The target is an acetyltransferase from Methanocella sp. CWC-04.

Target sequence: MLQQDAGNACTYFKRRTTGIISNVLGDYYITQHMRTYILRASGMRLGKGVRIRAPMHVERPDRLTIGESSFINREVYIDNTAAPVHIGKNVIIGFRTSITTSSHDPRSRDMEGRAITIGDDVWIGACATILPGIKIGDGAVVAGGAVITKDVEPYTMVGGVPARPIKSLRDDQ

Starting minibinder: SEEERERAFDALVNLYDESPEVQAEIESGPSAEEIVRELKKLYRALNRGETNSPGFREALRRLRAYPPFARHLSDLD

In silico complex, binder last:
């Protein structure tokens, strides 16, 4: 029991410490290559060409996947303690956006089914809020300040609190 | 060059970080759909290294027509 607790605490501390080091290095001391190297050591799965601005706050780096060429702006907060978060390729996540898999509803004791999936080519504007269990379809755009309470259809721009469809972004060839 | 692409990529990224005017134009301007489309074209072209393509140049030209963007896009030449 004590050895199991010490092992879990050690793993938790290592993951938290690695995340803190990445955040305190800031942009003027490291390249994007060094930052992503440090984050991969914490268990985060990062595709090629991912750019992350400090600070980024992630509760479980080992439960976060970010596809290639995606950009995460500074002050993004990811609470993925309850379930994993998957972010696709060529995604832009704006400054101060909050992503949470945890619920404040007392009746939501089971955190395991609340994963968040963000598709490819998604642009999430600044200061958005993504709630537990949300799926954002490929090519979608989330306007700045939006609170996403329902899944977002592919190639759809949504905005507001709660977010509503604003327009279709589909390309007709 | 690689250095020019990295500077261009950083300039495009800074649009989201440092320009409330750009953000407002995207969210509430009359041309939000066009702006989003052209930004995605620039972003994809930068990721593929295709900065000399006609599509890249046209998207850049269209976005420079919006004064808030002109200051942030000058480094993409």

All structures and binding outcomes here are computed predictions, not experimental findings.

The first variant combined V13->E and D17->Y in binder helix 1, and it ranked lower than the starting design, our initial reference. V13 had rested against the target's F71, while D17 only grazed target N73 and F95. The variant could not be placed reliably, but a charge beside an aromatic ring may have been costly.

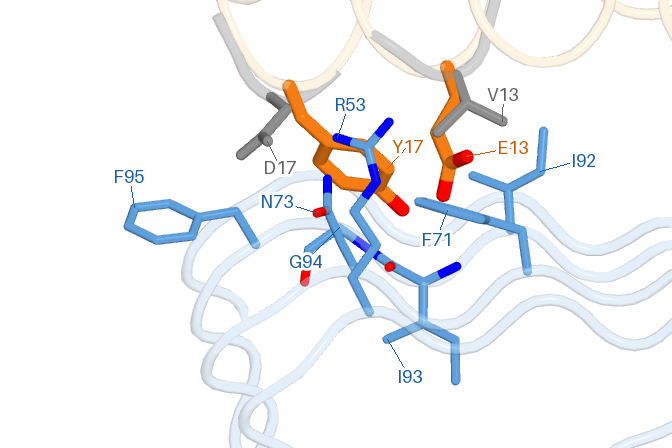
V13->E and D17->Y overlaid on the earlier pose near target F71, N73 and F95, with old side chains gray, new ones orange and target residues blue. In every panel, a dashed line is a polar contact in that particular model; only those that persist from model to model count as bonds in the text.

F9->E, V13->I and Q23->I together underperformed in silico. Binder F9 had leaned on target R51 and V13 on F71, whereas Q23, in helix 2, had no lasting partner. Losing the ring at position 9 might have mattered, though no clear pose emerged and the three mutations could not be separated.

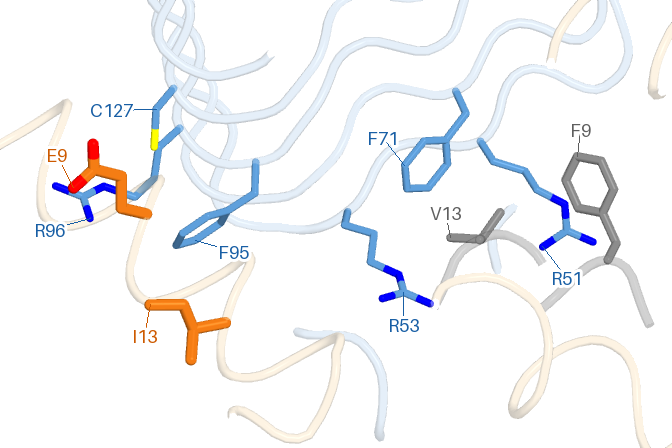
F9->E and V13->I superimposed on the earlier pose, near target R51 and F71.

Y43->H, in helix 3, ranked about level with the reference, which stayed. The tyrosine had hydrogen-bonded to the backbone of target S69 and lain against N90 and I92. With the pose uncertain, we could not tell whether the smaller histidine did the same.

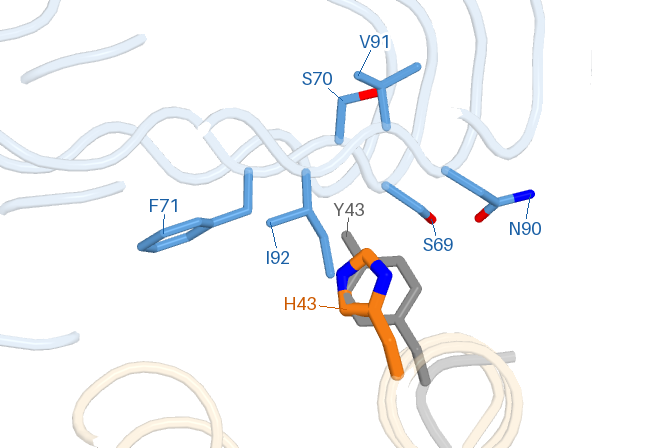
Y43->H beside target S69, N90 and I92.

Pairing Q23->E with E27->R in helix 2 gave a lower rank. Binder E27 had touched target A143 and hydrogen-bonded to the backbone of G144. A longer, oppositely charged side chain may have suited that spot poorly, but there was no dependable pose to check.

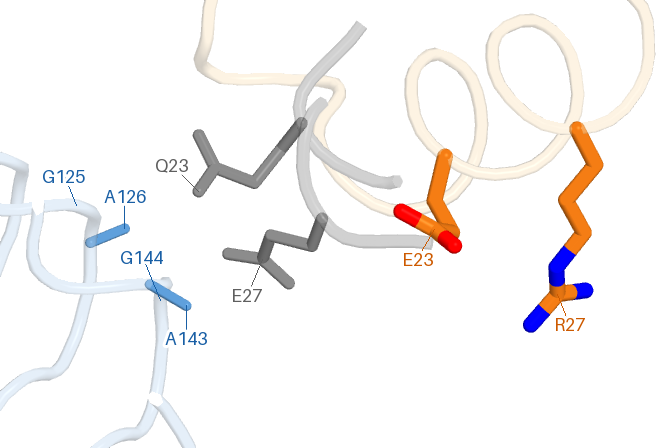
Q23->E and E27->R laid onto the earlier pose, near target A143 and G144.

With V13->I, D17->N and E33->R, the variant ranked far higher and became the reference. The larger I13 kept target F71 and also reached I92. Neutral N17 hydrogen-bonded to target N73 and settled against F95, both of which aspartate had only brushed. In helix 3, R33 turned a marginal contact into a hydrogen bond to the target's S168 backbone and packing against L169 and Q173. Binder K40 and Y43 also gained contact with target W123, although R44 lost its salt bridge to D121. Any of the three mutations could have contributed.

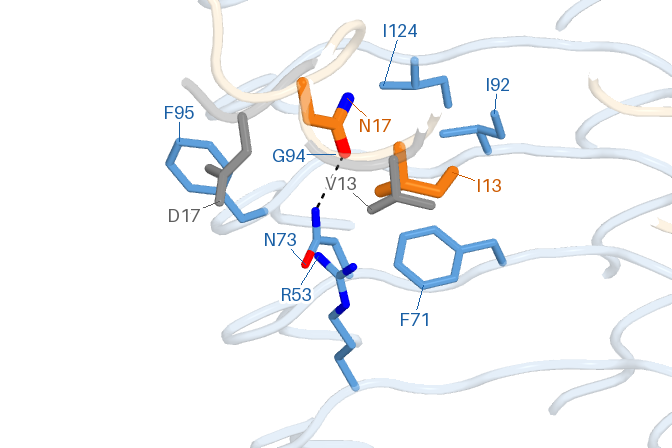
V13->I and D17->N near target F71, I92, N73 and F95, with the old binder laid onto the new pose.

K40->Y, in helix 3, underperformed by a wide margin in silico. The lysine had hydrogen-bonded to the backbones of target D121 and G139. Tyrosine bonded to those of D121 and W123 instead, while binder N14 and N17 lost their hydrogen bonds to target R53 and N73. A flexible, positive side chain probably suited these backbone groups better than a rigid ring.

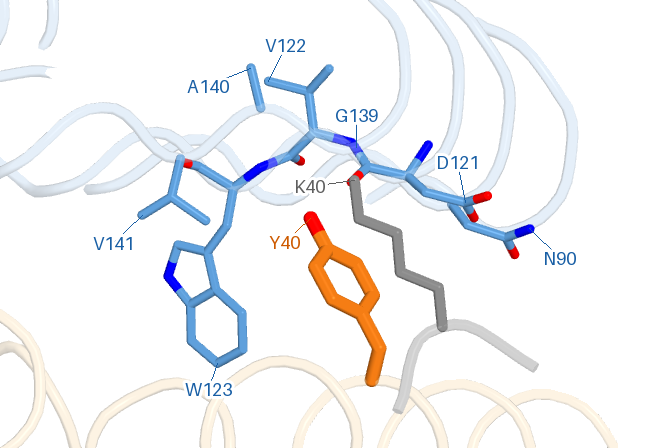
K40->Y among target D121, W123 and G139.

Next came E18->L, G29->A and V36->A, which ranked far lower. Binder E18, in helix 1, had formed salt bridges with target R53 and R74, which leucine cannot do. The loop residue G29 had bonded through its backbone to target K167, and V36 in helix 3 had skimmed V141 and M157. Lost charge pairing was a plausible cause, but no trustworthy pose was found.

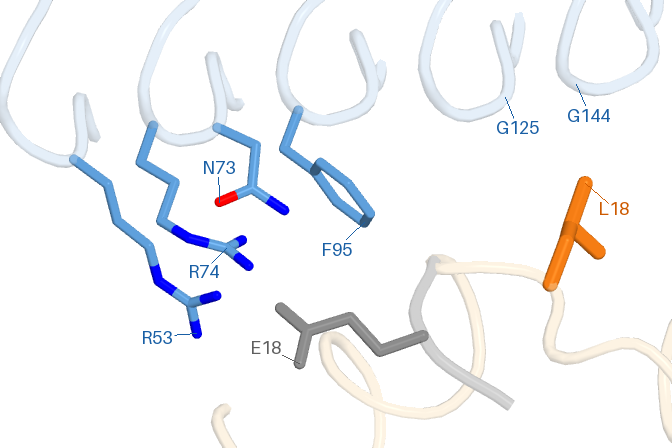
E18->L overlaid on the earlier pose, near target R53, R74 and F95.

The single mutation E6->N, in helix 1, also ranked far lower. A salt bridge with target R51 became a hydrogen bond from a neutral side chain. Farther along the helix, binder N14, Y16 and N17 lost contacts, although helix 3 gained some. The negative charge may have helped anchor helix 1.

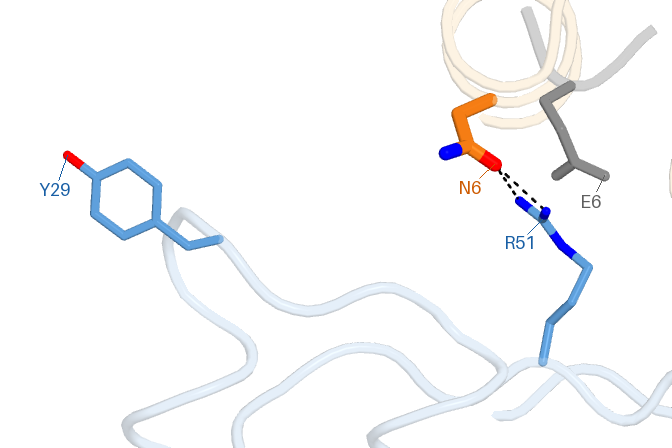
E6->N beside target R51 and Y29.

Y16->M, in the same helix, outperformed the reference in silico and replaced it. Both side chains lay against target I92 and W123, so the differences appeared elsewhere. Binder Y43 gave up target W123 for packing and a backbone hydrogen bond at F71, N17 traded its bond to N73 for contact with G94, and K40 slipped off W123. Flexible methionine perhaps let the helices settle more comfortably.

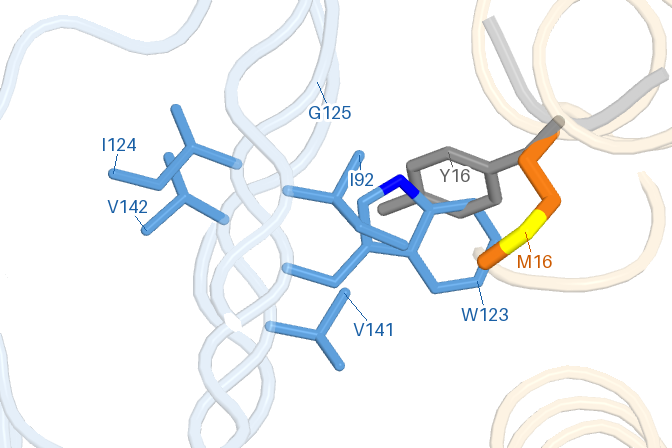
Y16->M against target I92 and W123.

A variant carrying M16->F, N17->V and K40->Y ranked far below the new reference. F16 retained target W123 but lost I92, V17 still touched G94, and Y40 kept the backbone bond to G139 but not to D121. Binder E18 also lost its salt bridge to target R74. Since K40->Y had fared badly alone, the other two mutations could not be judged.

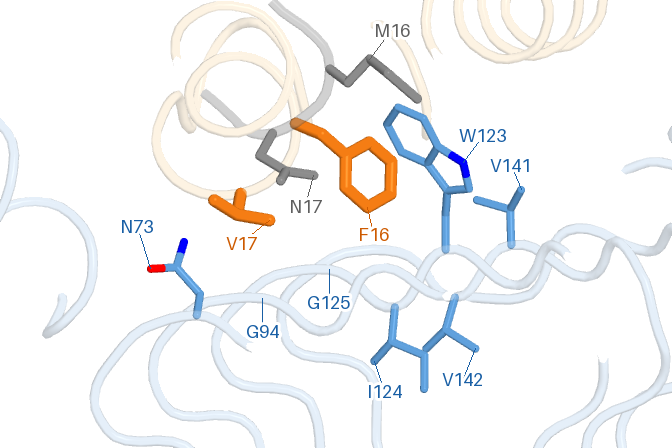
M16->F and N17->V near target W123 and G94.

I26->W with R33->D underperformed heavily in silico. Binder I26, in helix 2, had sat against target M157, and R33 had hydrogen-bonded to the backbones of S168 and R170. Tryptophan may have been too bulky, and aspartate cannot donate such bonds, but the pose was too uncertain to confirm either idea.

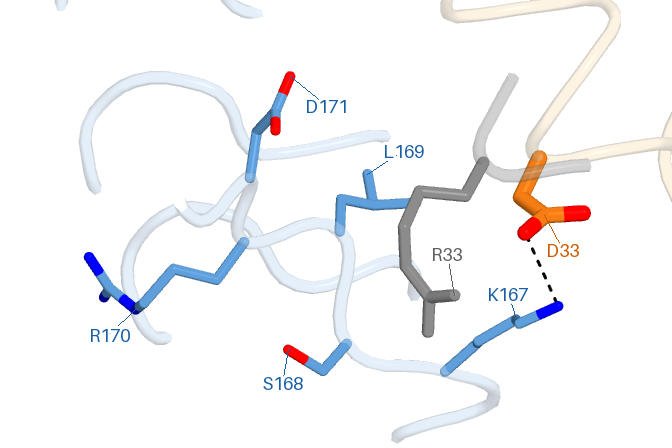
R33->D near target S168, L169 and R170.

For N17->D with E27->G, the rank was again far lower. N17 had contacted target G94, and E27 target A143. One mutation restored a charge at the interface, while the other removed a side chain and could have loosened helix 2. Without a reliable pose, both explanations remained guesses.

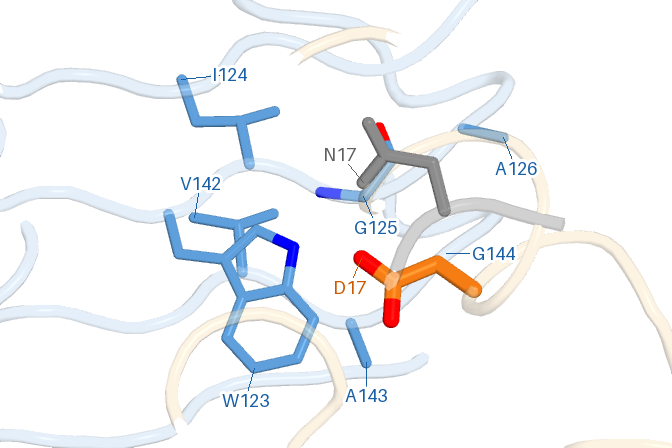
N17->D superimposed on the earlier pose, near target G125, A126 and G144.

E25->L in helix 2 and T51->M in a loop together ranked higher, and the variant became the reference. Neither position made a persistent target contact before or after. Binder E27 gained a backbone hydrogen bond to target K167, and V36 came to rest on L169. Any benefit was presumably indirect, as contacts at the mutated sites did not explain it.

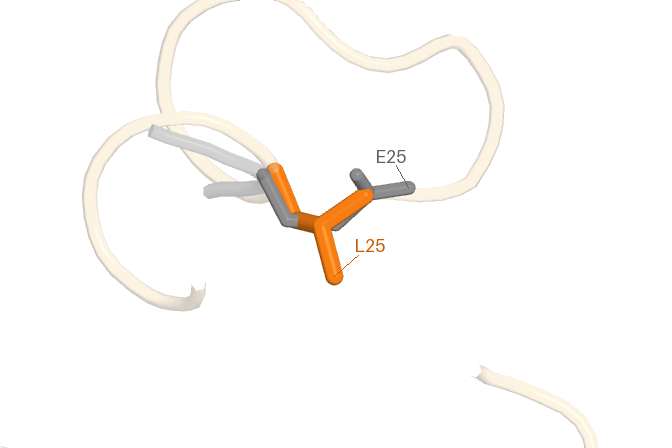
E25->L, with no target residue close enough to be drawn.

K40->R left the rank essentially unchanged and was not kept. Arginine preserved the backbone bonds to target D121 and G139 and packed against both, while binder Q23 lost its bond to target G144 and Y43 its packing on F71. Either long, positive side chain seemed acceptable here.

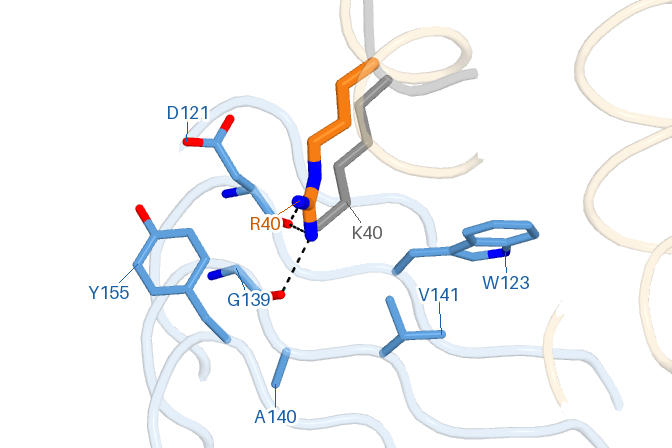
K40->R between target D121 and G139.

V36->I, in helix 3, ranked on a par with the reference and was likewise set aside. The extra carbon reached target V141 as well as L169. Binder N14 regained its bond to target R53, but E27 lost its bond to K167, so the changes may have offset each other.

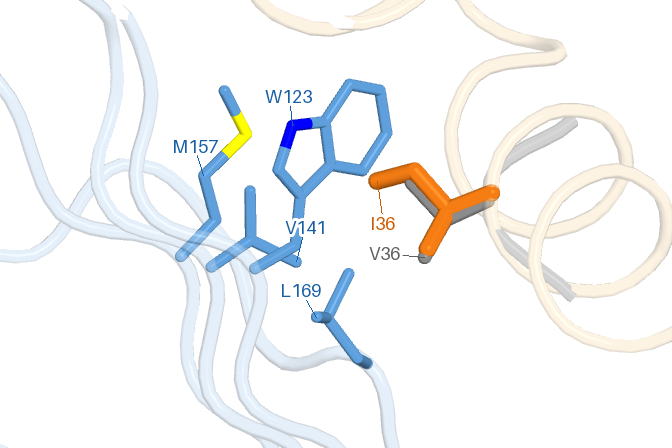
V36->I near target V141 and L169.

Q23->E, K40->R and R57->K together ranked about the same, leaving the reference in place. E23 hydrogen-bonded to the target's G144 backbone as glutamine had, R40 held D121 and G139, and position 57 in helix 4 still had no regular partner. Binder M16 gained a backbone bond to target W123, while E27 lost A143 and Y43 lost F71. This tolerance of E23 hinted that E27->R had been the costlier half of the earlier pair, though the reference had since changed.

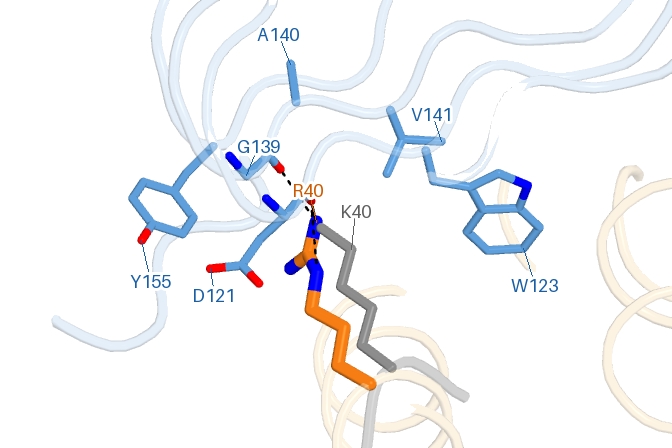
K40->R near target D121, W123 and G139.

The best design overall carried V13->I, Y16->M, D17->N, E25->L, E33->R and T51->M. It ranked far higher than the start, and its interface was predicted with confidence.

Final sequence: SEEERERAFDALINLMNESPEVQALIESGPSAREIVRELKKLYRALNRGEMNSPGFREALRRLRAYPPFARHLSDLD

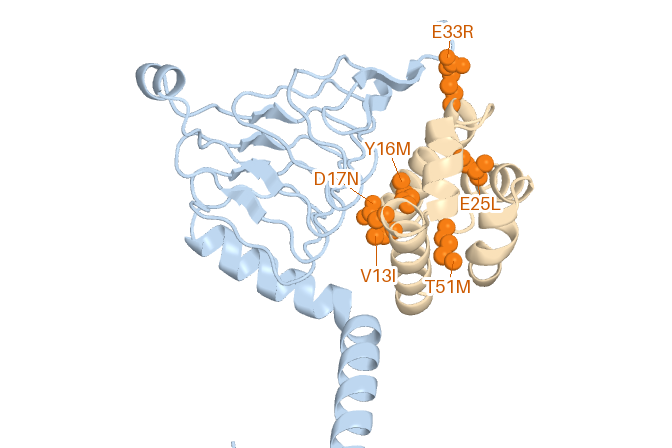
The final complex, with the target pale blue, the binder pale orange and side chains that differ from the start as orange spheres.

For this target, the predictions favor a nonpolar center, with binder F9, I13, M16, I26, L39 and Y43 covering target F71, I92, W123 and M157. Methionine was preferred to tyrosine at position 16, and valine or isoleucine served at 36, against target L169. Along helix 1, they favor acidic residues at 6, 10 and 18, facing target R51, R53 and R74, and a neutral asparagine at 17, by N73. In helix 3, they favor long, positive hydrogen-bond donors: arginine at 33 for the target's S168 backbone, and lysine or arginine at 40 for the backbones of D121 and G139.

The clearest things to avoid, by these predictions, are losing the charge at binder position 6 and placing tyrosine at 40. Acids at 9, 13, 17 or 33, tryptophan at 26, and replacing E18 or E27 also look unfavorable, although that evidence came only from combined mutations.